Biochemist: A tryptophan sits in a loop at the binding site of our target, a Xanthomonas ParB N-terminal domain-containing protein.

The target: MELKVKISHGQATVREWHKECETVLGREVGGNLSGREEKWCAIELDSNKLLGWLTTTRDNFTWKPKPSSLQFHVTSIQSGTTIDAPVMCSDLDTDGSIRFVDGRHRTVALQQLGATKIPVMVPKSQIKLFLDYLG

The starting minibinder: GRLTLEELRAEFRERADVLIERLRESGDDGSEEVVEALERLADAIEAGESRDFIYERHDDFEDAADRAGPGNLSEYVVVVLFLTVEILRAQ

Co-folded model of the target and the binder:
């Protein structure tokens, strides 16, 4: 399903993952984290909170966007290319840490382009966690 | 429970090899760039390179996959991306 995301000069098109990919996420990612298959859904998260999370130093490491990758995604979004929604999850069964599985540069690019809310794929069982921290 | 770093690296190599095989079988435009980027990422992981270096390879792989549009291979890509994130956390 394609979602329209308001940005400063128009809109971006963000795709929820295909049903087949959602099933694989449920088994492979959810199974490795929780020992059970998970269902996933897109939720809207705050772009500034997402950027804040991405740039926070953790374990003496601070991720920084690669400028060429960021520019590629900015250009791609502005040209009307559909991008896949970022993917996140939390390891609540062990240490509760949040994982940014896919879409770091796409998230930064959307925020840079003025998106205030970004659709992100998360496990259904974790919706409250993500909305509380990044919603 | 949770896989050790060595187990994660082994799982990464196994999943990367499956994805490489599928990409070579498809022969789609851009597949060679994805394979090349994935092999560089796998090499960095196996060498125990720094988080910065591995993230750079991870970002290159993600970009190559985005450009190629992996279609029905997206599930293999997301598993590799997940394992990279787990490895970076475990190092």
């Amino acid at each position: 399903m394609e979602l329209k995301v308001k940005i400063s000069h128009g809109q971006a098109t963000v795709r929820e993952w295909h049903k087949e990919c959602e099933t694989v996420l449920g088994r492979e990612v959810g199974g490795n984290l929780s020992g059970r298959e998970e269902k996933w859904c897109a939720i809207e998260l705050d772009s500034n909170k997402l950027l804040g999370w991405l740039t926070t130093t953790r374990d003496n490491f601070t991720w920084k966007p690669k400028p060429s990758s960021l520019q590629f995604h900015v250009t791609s979004i502005q040209s009307g290319t559909t991008i896949d929604a970022p993917v996140m999850c939390s390891d609540l069964d062990t240490d509760g840490s949040i994982r940014f599985v896919d879409g770091r540069h796409r998230t930064v690019a959307l925020q840079q382009l003025g998106a205030t809310k970004i659709p992100v794929m998360v496990p259904k069982s974790q919706i409250k966690l993500f909305l509380d921290y990044l919603g | 429970g949770r896989l050790t770093l060595e187990e994660l690296r082994a799982e990464f190599r196994e999943r990367a090899d499956v994805l490489i095989e599928r990409l070579r079988e498809s022969g789609d435009d851009g597949s060679e760039e994805v394979v090349e980027a994935l092999e560089r990422l796998a090499d960095a992981i196996e060498a125990g390179e720094s988080r910065d270096f591995i993230y750079e390879r991870h970002d290159d792989f993600e970009d190559a996959a985005d450009r190629a549009g992996p279609g029905n291979l997206s599930e293999y890509v997301v598993v590799v991306l997940f394992l990279t994130v787990e490895i970076l956390r475990a190092q």

Structural biologist: Every structure and binding effect here is predicted, not measured. The binder docks mainly through helices 3 and 4. Mutated residues are always the binder's, and the partners they touch are the target's.

Biochemist: What do Arg15→Ala, Asp60→Glu and Asp66→Gln do?

Structural biologist: The originals form salt bridges with Glu28, Lys66 and Arg106, respectively. Computed binding goes down sharply. Only the bridge to target Lys66 survives, so the lost charge pairs probably matter.

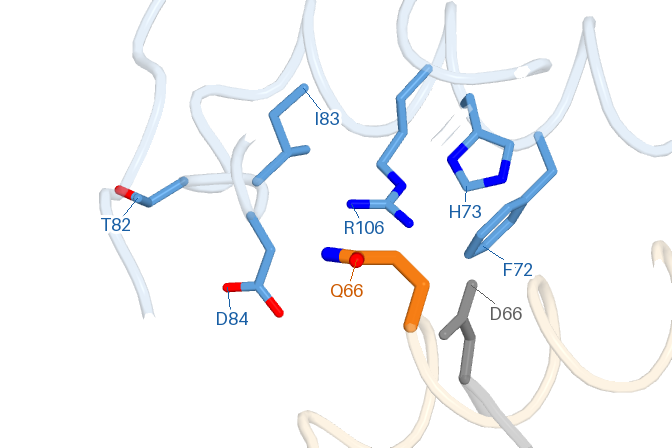
Asp66→Gln near target His73 and Arg106, with the old side chain gray, the new orange and target residues blue. These views use one predicted model apiece and draw its polar contacts as dashes; the text goes by what most predictions agree on, which may be fewer bonds.

Biochemist: And Leu3→Pro, Asp52→Arg and Phe82→Tyr?

Structural biologist: Leu3 has no steady partner, Asp52 touches Phe61, and Phe82 lies against Val29, Asn32, Leu33 and Val101. The calculation favors this design, and all three carry forward. In a shifted pose, Pro3 grazes Asn32 and Arg52 keeps Phe61. Tyr82 reaches Trp40 and hydrogen-bonds to the Ser34 backbone, a plausible but unisolated contribution.

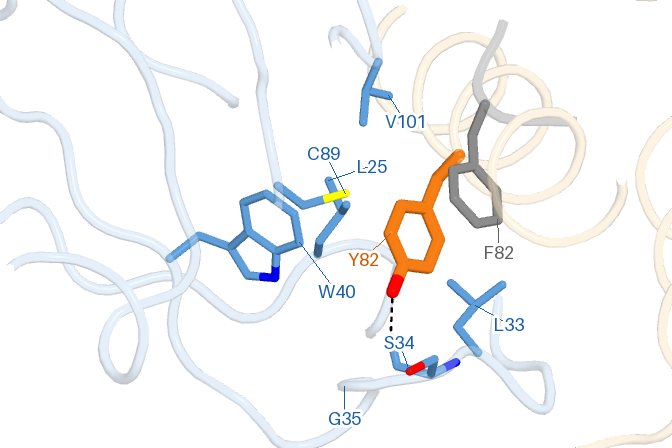
Phe82→Tyr near target Leu33, Ser34 and Trp40.

Biochemist: How about Arg2→Ala, Arg67→Ser and Val78→Ile?

Structural biologist: Arg2 pairs with Asp91, Arg67 contacts Phe72 and the Ser68 backbone, and Val78 meets Leu25. The result is far inferior by the score. Ile78 moves to Val87 and Asp102, while the arginines' contacts mostly vanish, perhaps because short replacements cannot reach.

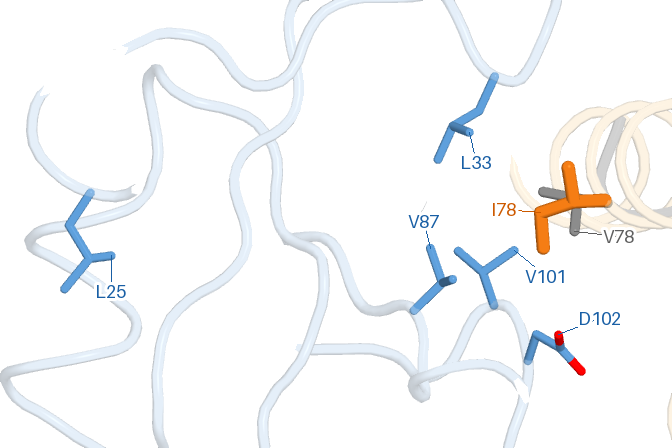
Val78→Ile near target Leu25, Val87 and Asp102.

Biochemist: Glu11→Ser with Val79→Asn?

Structural biologist: Glu11 skims Asn32, Leu33 and Arg36; Val79 rests on Val29. The pair is strongly disfavored by the calculation. Ser11 loses contact and Asn79 stays against Val29, where a polar amide may be poorly accommodated.

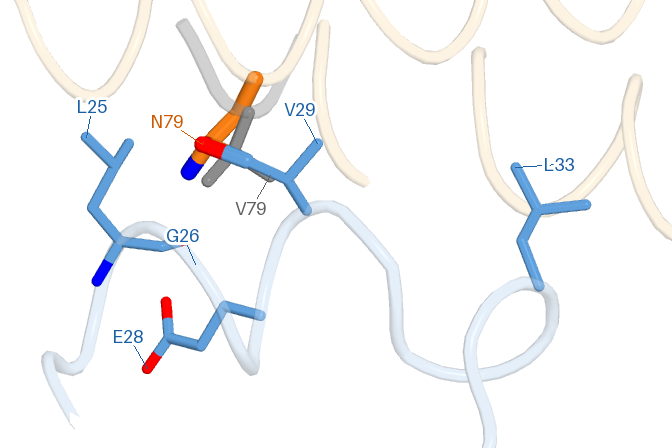
Val79→Asn near target Leu25 and Val29.

Biochemist: What about Arg15→Tyr, Asp63→Val and Arg89→Asn?

Structural biologist: Arg15 hydrogen-bonds to the Val29 backbone and Asp63 to Ser69, while Arg89 touches Asp91. Computed binding drops steeply, with no reliable docking. Removing polar contacts from three helices could explain it.

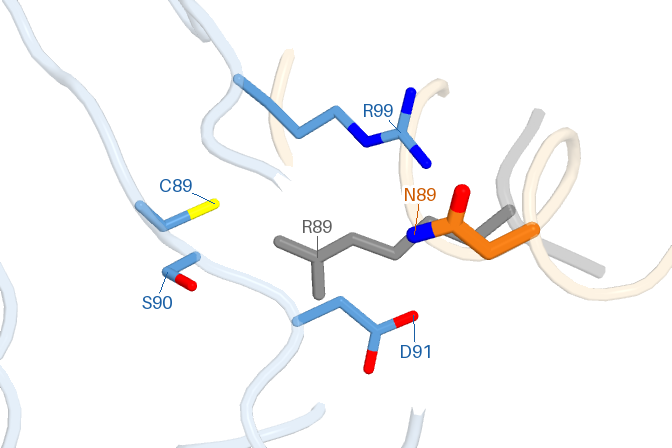
Arg89→Asn, overlaid on the earlier pose, near target Asp91 and Arg99.

Biochemist: Glu11→Asn, Tyr55→Asp and Arg67→Ser?

Structural biologist: Glu11 is peripheral, Tyr55 leans on and hydrogen-bonds to Arg104, and Arg67 holds Ser68 and Phe72. This is computed to be highly unfavorable. The binder's placement becomes uncertain, possibly because helix 3 loses two large contacting side chains.

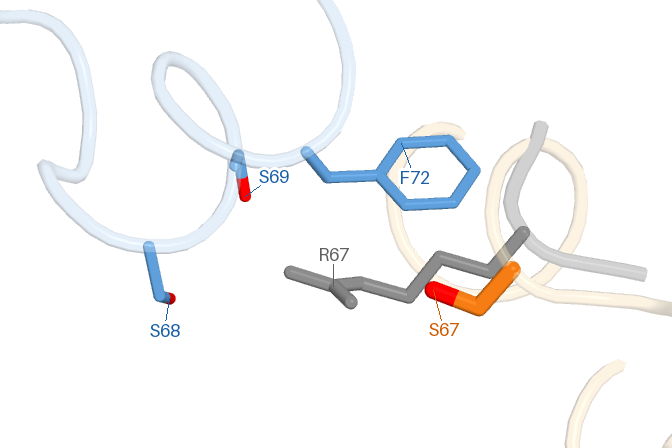
Arg67→Ser, overlaid on the earlier pose, near target Ser68 and Phe72.

Biochemist: What happens with Glu62→Asp, Glu75→Arg and Arg89→Lys?

Structural biologist: Glu62 bridges Arg104 and Arg106 and hydrogen-bonds to the Gly103 backbone. Glu75 brushes Glu28 and Val29; Arg89 meets Asp91. The design is much inferior by the score and has no trustworthy pose. Aspartate may be too short for the Glu62 network, though the other mutations could contribute.

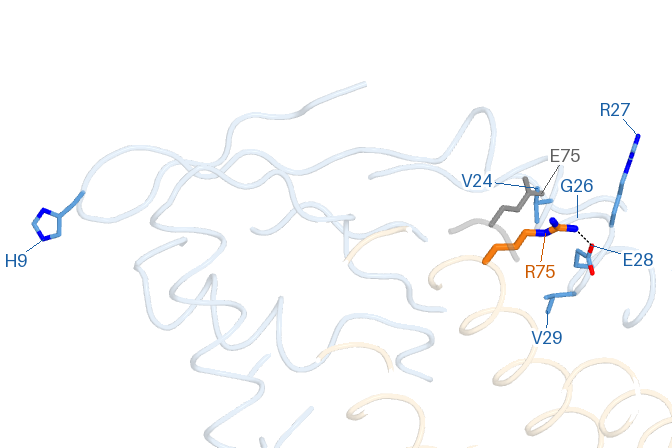
Glu75→Arg near target Glu28 and Val29.

Biochemist: And Asp66→Lys, Val78→Ala and Leu83→Asn?

Structural biologist: Asp66 engages His73 and Arg106, Val78 touches Leu25, and Leu83 touches Leu33. The calculation heavily disfavors this set, leaving the docking unresolved. Lysine might repel target Arg106 while helix 4 loses hydrophobic surface.

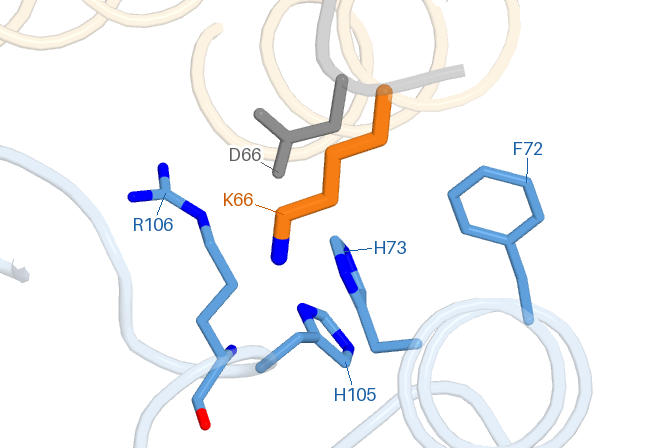
Asp66→Lys, overlaid on the earlier pose, near target His73 and Arg106.

Biochemist: His58→Gln with Glu86→Thr?

Structural biologist: His58 hydrogen-bonds to the Val101 backbone, and Glu86 grazes Ser34. Computed binding is essentially unchanged, and neither is kept. Gln58 loses that bond while Thr86 makes one to Arg99, perhaps an even trade.

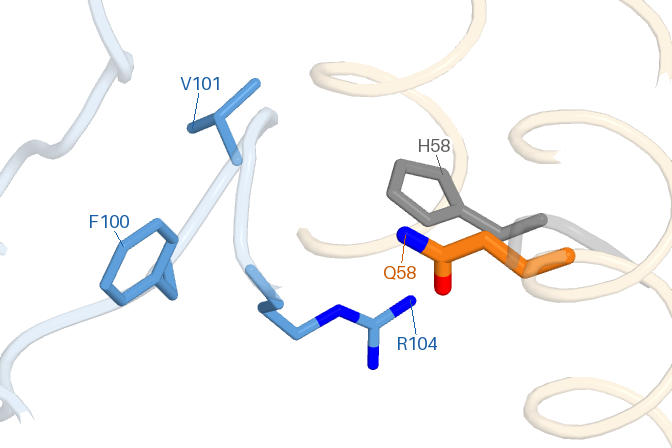
His58→Gln near target Val101 and Arg104.

Biochemist: What of Glu11→Met, Glu62→Phe and Glu75→Leu?

Structural biologist: Glu11 and Glu75 make only glancing contacts, whereas Glu62 holds Gly103, Arg104 and Arg106. Computed binding falls a long way, and no dependable pose emerges. Phenylalanine cannot form salt bridges, which again casts suspicion on binder position 62.

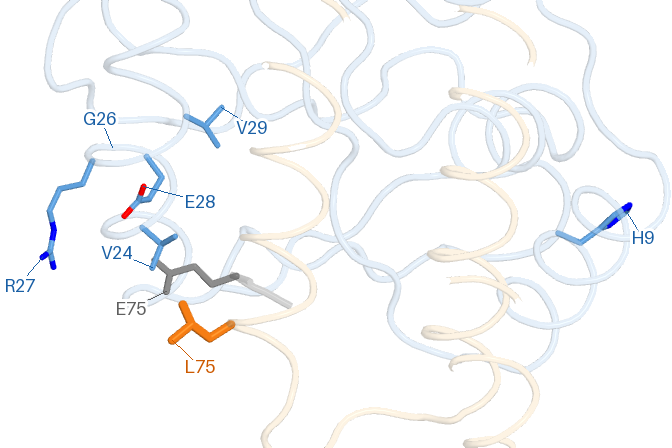
Glu75→Leu near target Val24 and Glu28.

Biochemist: Leu81→Tyr and Tyr82→His?

Structural biologist: Leu81 lies against Asp102, and Tyr82 against Leu33, Ser34, Trp40 and Val101. These are computed to be very unfavorable. The binder shifts, Tyr81 meets Arg99 and Val101, and His82 retains only Leu33. The smaller, more polar ring probably covers this patch less well.

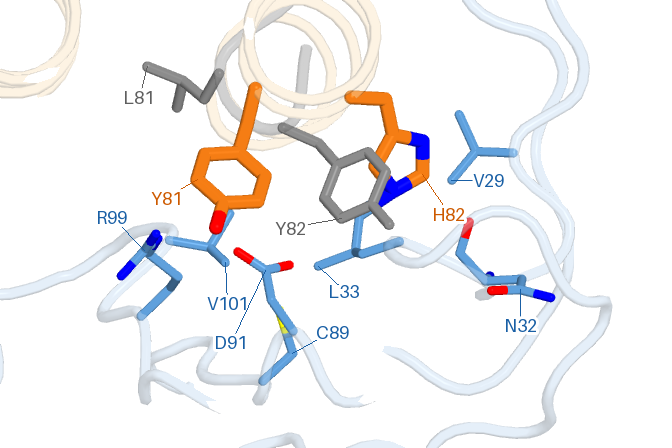
Leu81→Tyr and Tyr82→His near target Leu33, Arg99 and Val101.

Biochemist: How do Tyr55→His, Asp60→Ser and Glu75→Phe fare?

Structural biologist: Tyr55 holds Arg104, Asp60 pairs with Lys66, and Glu75 skims Glu28 and Val29. The design is inferior by the score. His55 touches Phe61, Ser60 has no steady partner, and Phe75 finds Glu20 and Cys21. The new packing apparently fails to repay the lost polar bonds.

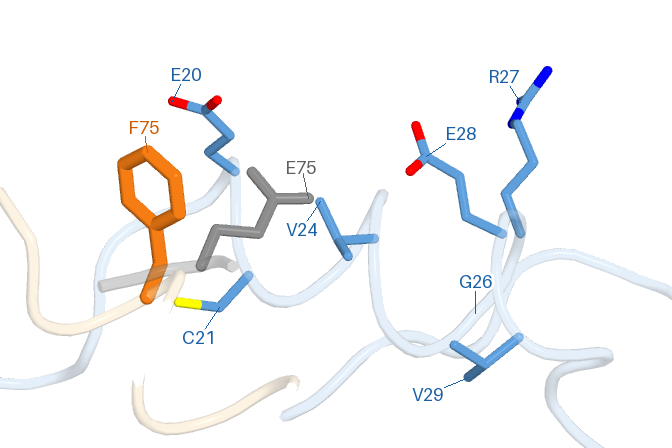
Glu75→Phe near target Glu20 and Cys21.

Biochemist: Glu75→Gly with Glu86→Arg?

Structural biologist: Both glutamates make faint contacts, Glu75 with Glu28 and Val29, Glu86 with Ser34. The calculation is about neutral, so the best design so far stands. Gly75 brushes Cys21 and Arg86 pairs with Asp93, but the shifted binder loses its bridge from Arg2 to target Asp91, possibly cancelling the gains.

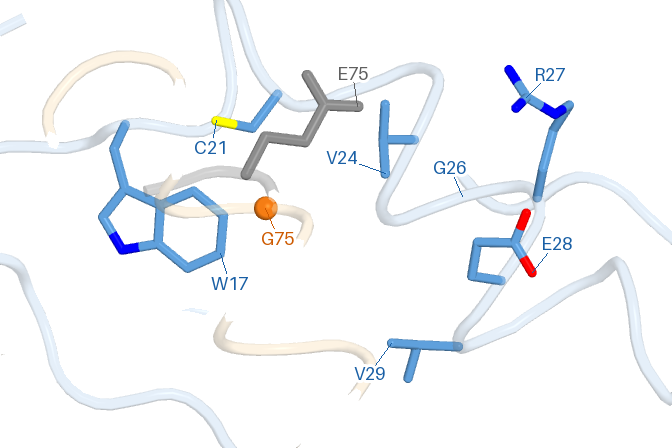
Glu75→Gly near target Trp17, Cys21 and Glu28.

Biochemist: And Glu11→Met, Asp66→Gly and Glu75→Gly?

Structural biologist: The glutamates again hardly touch the target. Asp66 bonds to His73 and Arg106 but sits near the negative Asp102. Computed binding goes up, making this the best design so far. The new residues make little contact, but the pose shifts: binder Arg15 pairs with Glu28, binder Asp63 pairs with Lys66, and binder Val78 reaches Val87. Shedding acids near the target's acids may allow a better fit.

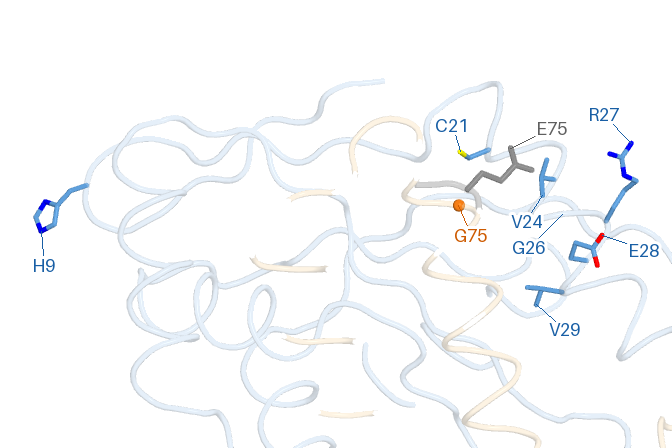
Glu75→Gly near target Cys21, Val24 and Glu28.

Biochemist: What about Tyr55→Phe, Asp59→Leu and Arg89→Asp?

Structural biologist: Tyr55 hydrogen-bonds to Arg104, Asp59 bonds to Trp63 and Arg104, and Arg89 now bridges Asp91 and Asp95. The combination is strongly disfavored by the calculation, with no credible docking. Reversing the charge beside those target aspartates is a likely cause, although the lost tyrosine hydroxyl may also count.

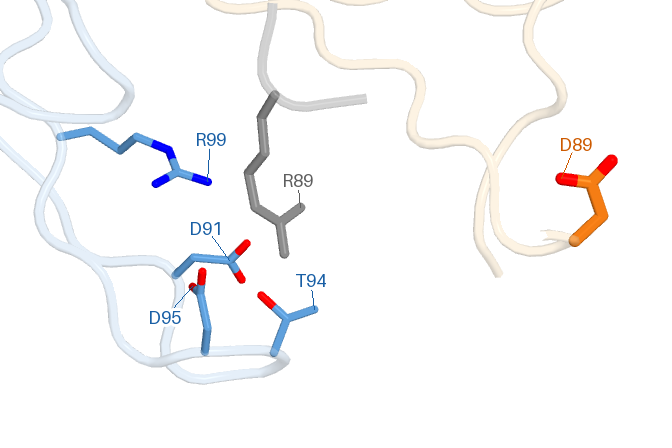
Arg89→Asp, overlaid on the earlier pose, near target Asp91 and Asp95.

Biochemist: Asp59→Leu with Gly69→Asn?

Structural biologist: Asp59 has its hydrogen bond to Trp63 and salt bridge to Arg104; Gly69, in a loop, has no steady partner. This is computed to be favorable, and both are kept. Leu59 nestles against Phe61, Trp63 and Arg104, and Asn69 hydrogen-bonds to the Thr82 backbone. Either the nonpolar packing or the added bond could help, and leucine alone seems unlikely to explain the previous drop.

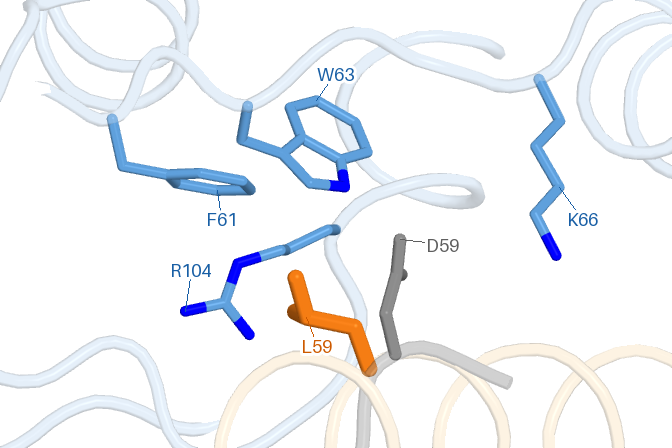
Asp59→Leu near target Phe61, Trp63 and Arg104.

Biochemist: Which design is best overall?

Structural biologist: That one, which is far superior to the start by the score and has a confidently predicted interface. It carries Leu3→Pro, Glu11→Met, Asp52→Arg, Asp59→Leu, Asp66→Gly, Gly69→Asn, Glu75→Gly and Phe82→Tyr.

Its sequence: GRPTLEELRAMFRERADVLIERLRESGDDGSEEVVEALERLADAIEAGESRRFIYERHLDFEDAAGRANPGNLSGYVVVVLYLTVEILRAQ

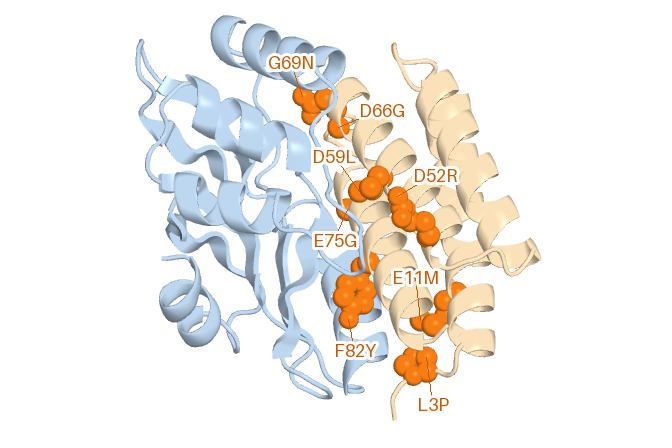
The final complex, target pale blue and binder pale orange, with side chains that differ from the start as orange spheres.

Biochemist: So what does this target want from a binder?

Structural biologist: On binder helix 3, the predictions favor acids facing the target's basic residues: Glu62 at Arg104, and Asp60 and Asp63 at Lys66. Around them, binder Tyr55 and Leu59 cover the target's aromatic loop, and binder Arg67 reaches Phe72. On helix 4, they favor nonpolar Val78, Val79 and Leu81, plus aromatic Tyr82, against the target surface around Leu25, Leu33 and Val101. Binder arginines 2, 15 and 89 complement target Asp91 and Glu28, Asn69 offers the target backbone a hydrogen bond, and glycine is accepted at binder positions 66 and 75.

The predictions disfavor designs that replace binder Glu62, shorten those arginines, make helix 4's hydrophobic face polar, or put lysine at 66 or aspartate at 89. Because the mutations always come in groups, each single-position preference remains an inference.